Q: The target is a DNA-packaging protein, or possibly one domain of it, with this sequence: MDFLAKVKTALGITSDYMDDLLSVYIDEVKQYMLGAGVDPMVVESEKSTGCIIRGVADLWNYGKGDATLSPYFRERVVQLCREDA

The binder is a nanobody, numbered sequentially along its chain, and starts as: QVQLVESGGGLVQAGGSLRLSCAASGATSSLLYYTWFRQAPGKEREFVAAVWKVRGVTTYLPSVKGRFTISRDNAKNTVYLQMSSLKPEDTAVYYCGGGEHLEVDDDDDILYWGQGTQVTVSS

This is the structural model for those sequences.
Amino acid sequence: MDFLAKVKTALGITSDYMDDLLSVYIDEVKQYMLGAGVDPMVVESEKSTGCIIRGVADLWNYGKGDATLSPYFRERVVQLCREDA
Amino acid sequence: QVQLVESGGGLVQAGGSLRLSCAASGATSSLLYYTWFRQAPGKEREFVAAVWKVRGVTTYLPSVKGRFTISRDNAKNTVYLQMSSLKPEDTAVYYCGGGEHLEVDDDDDILYWGQGTQVTVSS
């Protein structure tokens, strides 16, 4: 599934200049989800959209401080581990 | 505070090459990326290229993609713009910038600017 457009919409990004950076972040979030035990088919499904958006927002670090994955994001990953595609 | 100083501009014939440098000093650890913008007389300042510190991701204005390369030397705290296959329409003052916010191509989001270096491409 192509998450780039959904991530851009959720973050309010209209320019194409950030596409390559956002794709790197999307891939990093997906790798975290896979490593945590989320089914690969679930990772690529609509069920993962909100989790991927949150993870990318965490890595983008809109506020001051380290770019770290939030407790909310980690909770959603655990819930997705129970999902079937 | 961050100071940016550009160099390497000059006069060059069409088809030629130049390398611009941008020496960064001060509190540069807070910056997320460096960028180059340019401004021709009577025109608005336009985005040319950016390099994010994360993974060294780069992006370019479509009309310069394939001809210009932005790069960064972390040890020297210096950003370069290698320009090749130069055209008269590349004539402009080139500005180095640094930012901490989301969009690299919005000059209102750039926190620090250099003084600019003139590039003139003759036909």

Where does it sit?

A: On a mostly helical surface. The binder's F47, T59, P62 and D105 surround target Y17, while its W52, V54 and V57 cover a patch formed by target M18, D20, L21 and Y25. Binder R55 pairs with target E28, and binder L102 meets target W60. Every structure and outcome here is a computational estimate, with nothing measured.

Q: The first trial is V54M/V57Y/V104M/D105F. Is predicted binding increased, decreased or unchanged?

A: Greatly decreased, so the start remains the running best. The CDR2 valines lie against target D20, L21 and Y25. In CDR3, V104 only grazes target Y17 and M18, and D105 hydrogen-bonds to target S15. The variant has no reliable pose. Larger side chains may crowd the site, but no single edit can be blamed.

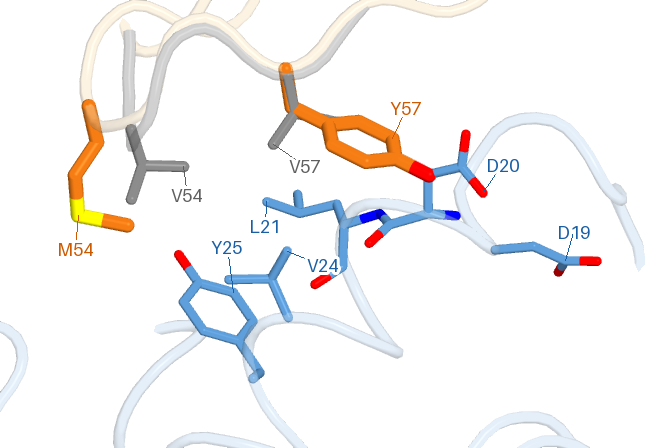
V57Y and V54M laid onto the earlier pose near target D20, L21 and Y25, with old side chains gray, new ones orange and target residues blue. The close-ups each come from a single predicted structure, whose polar contacts are dashed; a bond that most other predictions lack is treated as absent in the text.

Q: Is L102I, in CDR3, an upgrade?

A: No, more of a predicted sidegrade, and it is not kept. Leucine rests on target W60, and isoleucine also reaches target L21 and Y25. Both are hydrophobic and equal in size, and the extra contacts bring no evident benefit.

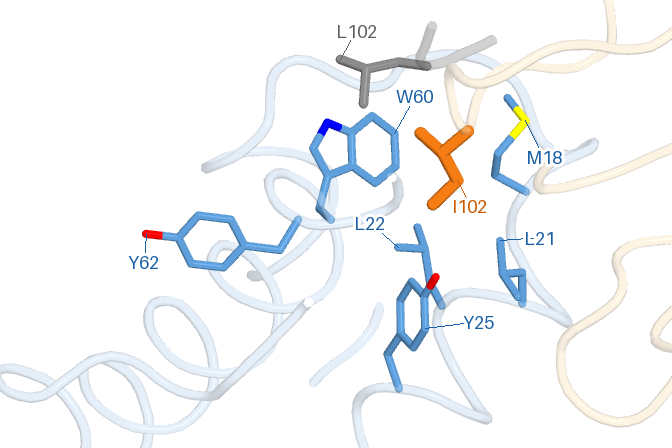
L102I with target L21, Y25 and W60.

Q: Is L32R, in CDR1, neutral for binding?

A: No, it is predicted to be beneficial and becomes the running best. Leucine has no steady target contact. Arginine hydrogen-bonds to target Y25 and the backbone of W60, and lies against G63. Its long side chain and hydrogen-bond donors probably turn an idle position into an anchor. Binder R55 also gains packing against target E28.

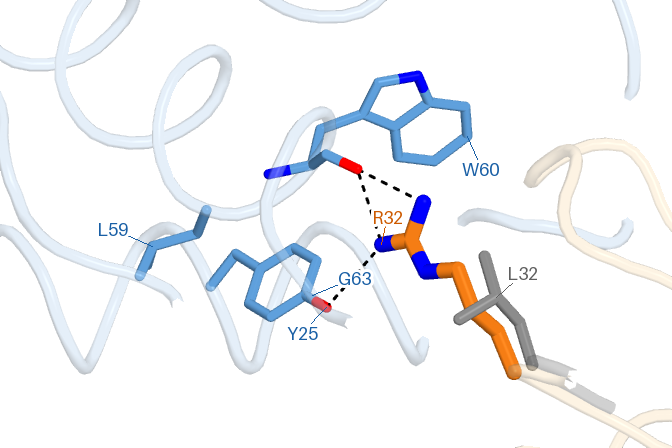
L32R with target Y25, W60 and G63.

Q: Could R32Y boost affinity?

A: No, it is predicted to reduce it sharply, so arginine stays. No dependable pose emerges to replace the one with bonds to target Y25 and the W60 backbone. A rigid ring with one hydroxyl probably cannot bridge those partners as arginine does.

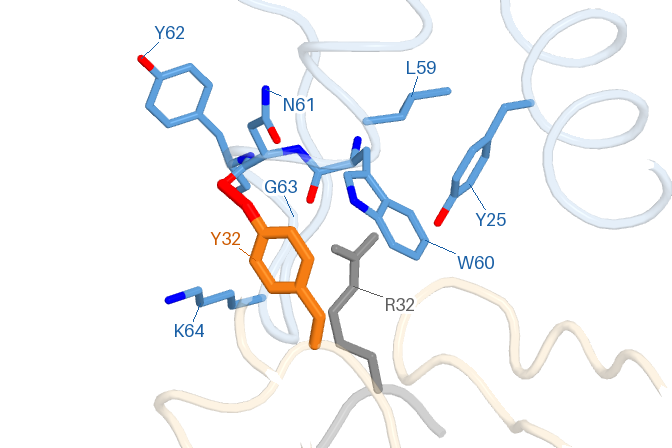
R32Y with target Y25, W60 and G63.

Q: How would you classify the effect of L102F?

A: Predicted binding is about unchanged, and leucine stays. In the running best, L102 touches target L21, Y25 and W60. Phenylalanine keeps W60 but trades the others for target I13 and M18, while binder E103 loses its contact with M18. The ring seems to rearrange the packing without improving it.

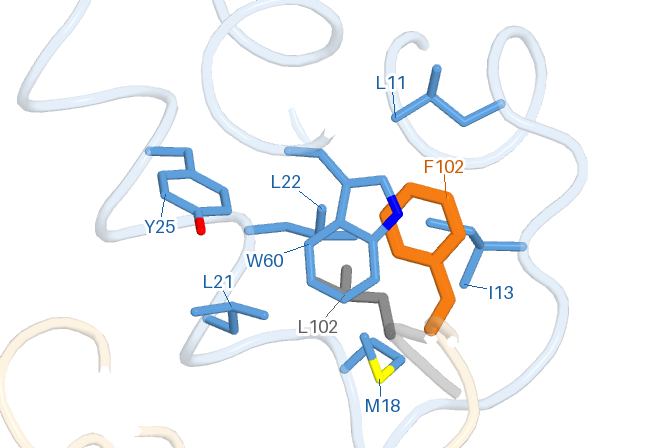
L102F with target I13, M18 and W60.

Q: Does E103G, in CDR3, count as an upgrade?

A: No, a predicted downgrade, and it is dropped. Glutamate packs against target M18, which glycine hardly reaches. Binder T59 also loses its backbone bond to target Y17, and binder R55 and L102 lose packing on target E28 and L21. Glycine may loosen the loop enough to unsettle the wider interface.

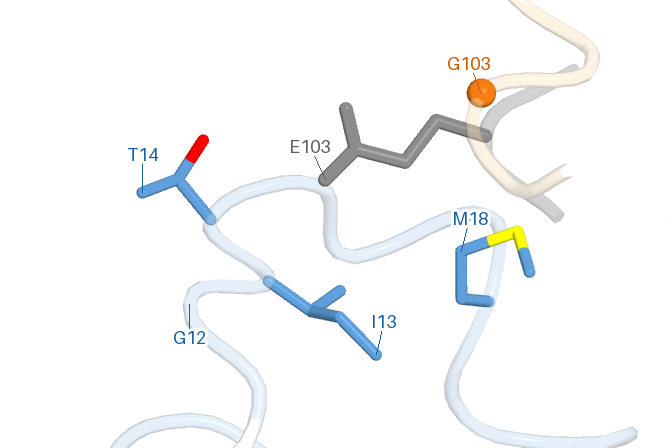
E103G with target I13 and M18.

Q: Is L102P/E103Y/D108S/L111D a neutral change?

A: No, it is predicted to be detrimental and is not adopted. Of these CDR3 residues, L102 touches target L21, Y25 and W60, E103 touches target M18, and the other two have no steady contact. The variant's placement is uncertain, and this trial cannot separate the edits' effects.

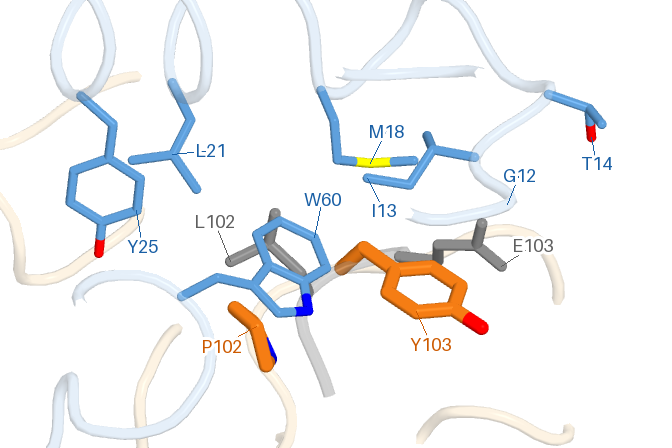
L102P and E103Y laid onto the earlier pose near target M18, L21 and W60.

Q: Could R55N, in CDR2, strengthen binding?

A: No, it is expected to weaken it, so R55 stays. Arginine lies against target V24 and E28 and forms a salt bridge with the latter. Asparagine gives no reliable pose, plausibly because it is shorter and has no charge to offer E28.

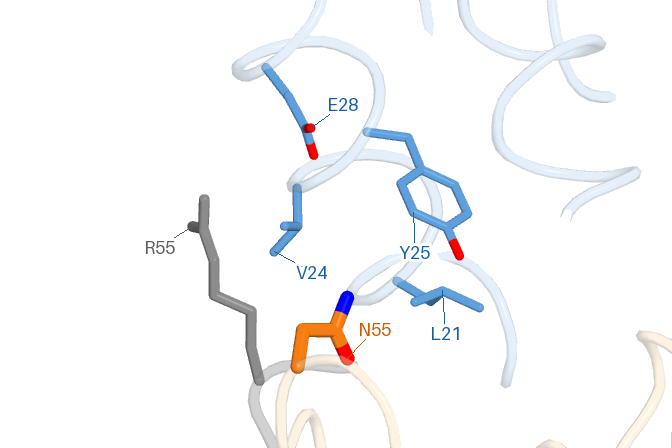
R55N with target V24 and E28.

Q: Does D105V raise predicted binding, lower it or leave it unchanged?

A: It lowers it greatly and is discarded. Aspartate hydrogen-bonds to target S15 and sits against Y17, whereas the valine variant cannot be placed with confidence. Valine's side chain cannot accept that bond, which may be part of the cost.

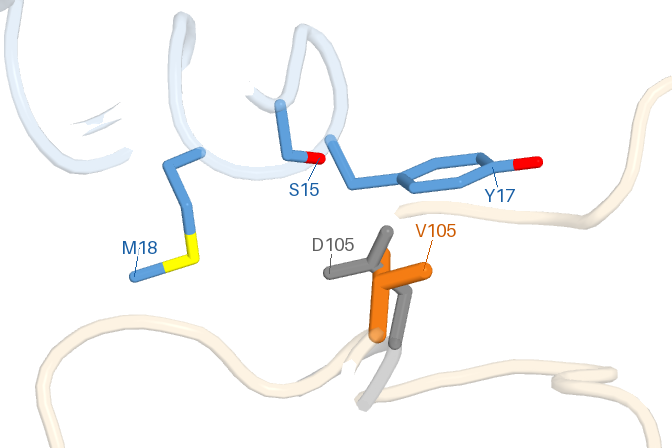
D105V with target S15 and Y17.

Q: Is L102P on its own an upgrade?

A: Yes, a predicted upgrade, and the new running best. Proline keeps target W60 but gives up L21 and Y25. Binder V54 and R55 also lose packing on target L21 and E28. The contacts do not explain the gain, though proline may stiffen CDR3 in a useful shape. The earlier loss with L102P therefore seems to involve its companion edits.

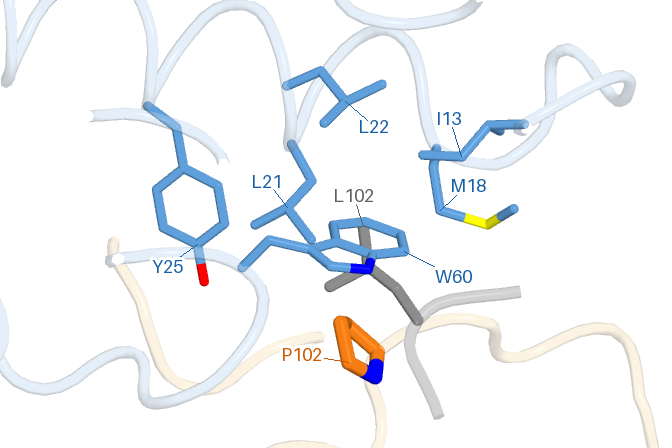
L102P with target L21, Y25 and W60.

Q: Is E103L neutral as far as binding goes?

A: No, it is modelled as detrimental, and glutamate stays. Both side chains touch target M18 and W60, so the contacts leave the loss unexplained. Hydrophobic neighbours evidently do not guarantee that a hydrophobic replacement helps.

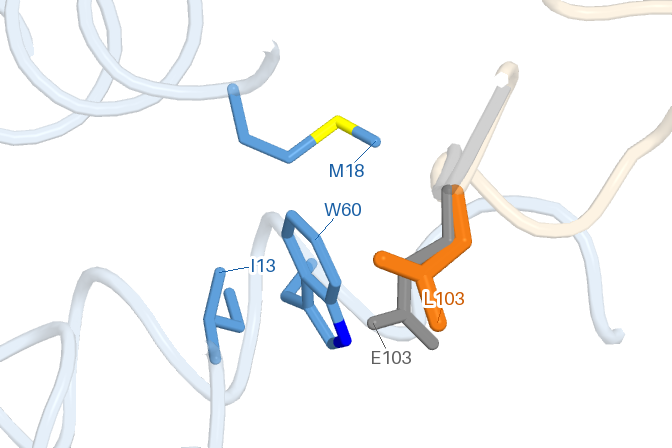
E103L with target M18 and W60.

Q: Could R55L boost affinity?

A: No, predicted affinity falls steeply, and the edit is dropped. Leucine keeps the packing on target V24 but loses the salt bridge to E28. Together with R55N, this suggests that the positive charge matters.

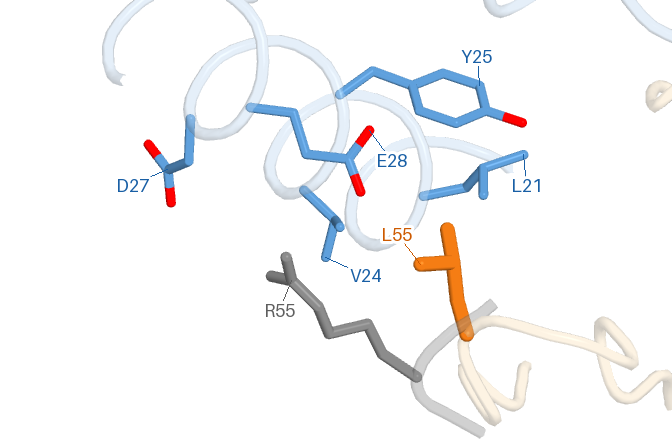
R55L with target V24 and E28.

Q: How does T59E, in CDR2, classify: increased, decreased or unchanged?

A: Predicted binding is greatly decreased, so threonine stays. It rests against target Y17 and hydrogen-bonds to its backbone. Glutamate yields no trustworthy pose. It may be too long for this spot, and it brings negative charge toward an acidic stretch of the target.

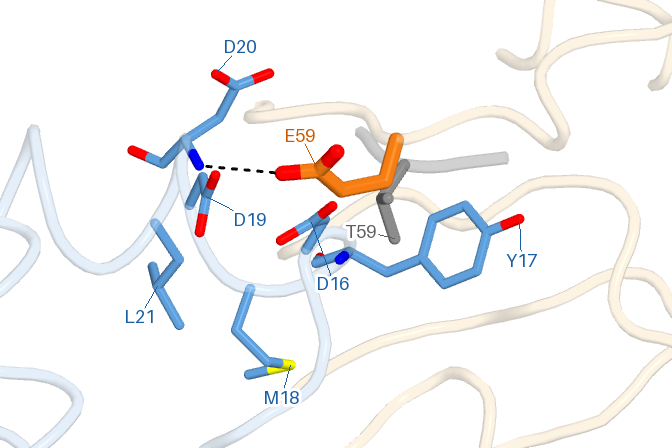
T59E with target D16, Y17 and D20.

Q: Is V57G an upgrade?

A: No, a large predicted downgrade, and it is not kept. Valine covers target D20 and L21, and the glycine variant has no reliable placement. Removing the side chain probably leaves a gap and makes CDR2 more flexible.

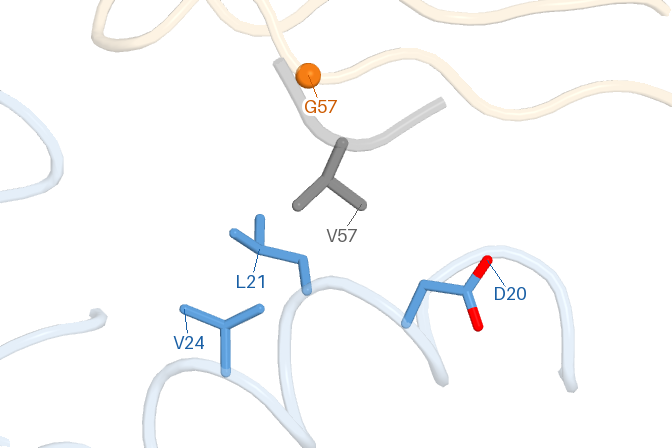
V57G with target D20, L21 and V24.

Q: Is R32L/V57F/P102A/D105E neutral?

A: No, it is predicted to be severely detrimental, and the running best stands. In that design, R32 bonds to target Y25 and the backbone of target L59 and W60. Binder V57 covers target D20 and L21, P102 meets target W60, and D105 meets target Y17. The variant has no dependable pose. It undoes both earlier gains, but each edit's share is unknown.

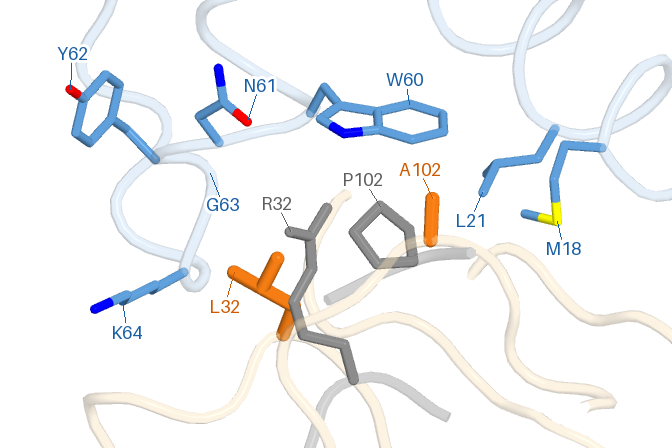
R32L and P102A with target L21, W60 and G63.

Q: Could Y33A/V54F/E103T/D107E boost binding?

A: Yes, it is predicted to, and it becomes the running best. V54 only brushes target L21, V24, Y25 and E28, while phenylalanine packs against them all, plausibly filling spare room along the helix. T103 largely gives up glutamate's contacts with target M18 and W60. Binder positions 33 and 107 have no steady contact before or after. F54 is a tempting explanation, but no variant isolates it.

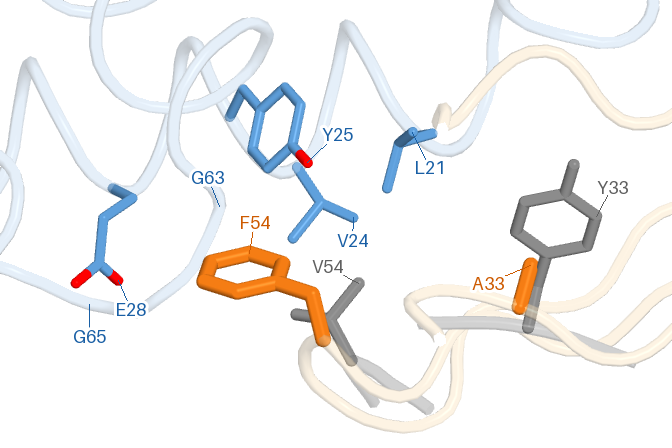
V54F and Y33A with target L21, V24, Y25 and E28.

Q: Which design is best overall?

A: That one, carrying L32R/Y33A/V54F/L102P/E103T/D107E. Its predicted binding is far better than the start's, with moderate confidence in the interface. Its sequence is: QVQLVESGGGLVQAGGSLRLSCAASGATSSLRAYTWFRQAPGKEREFVAAVWKFRGVTTYLPSVKGRFTISRDNAKNTVYLQMSSLKPEDTAVYYCGGGEHPTVDDEDDILYWGQGTQVTVSS

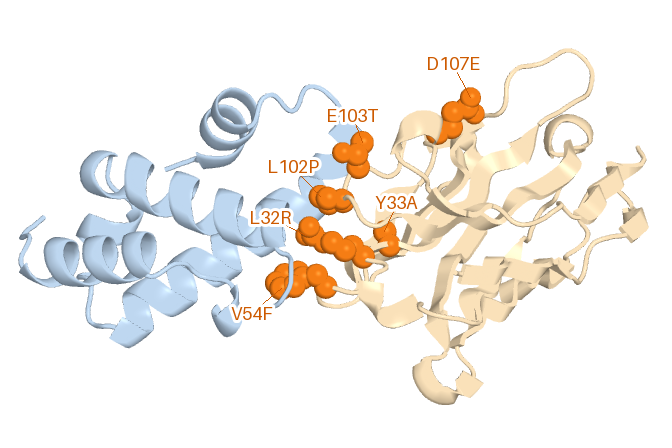
The final complex, with the target pale blue, the binder pale orange and side chains that differ from the start as orange spheres.

Q: What does this target want from a binder?

A: The predictions favor polar anchors around a hydrophobic centre. Arginine at binder position 32 bonds to target Y25 and the backbone of L59 and W60, and arginine at 55 pairs with target E28. Binder T59 and D105 supply small hydrogen-bonding side chains for the target's Y17 backbone and S15, with framework F47 and P62 also against Y17.

In the centre, binder W52, F54 and V57 cover the target helix from M18 to E28, though F54's own contribution is unproven. Binder H101 and P102 meet target W60, and proline does better at 102 than larger hydrophobic residues that touch more of the target.

The predictions argue against replacing either arginine with an uncharged residue, and against glycine at 57, glutamate at 59 or valine at 105. At 103, glycine and leucine both lose ground, while threonine is supported only alongside its companion edits.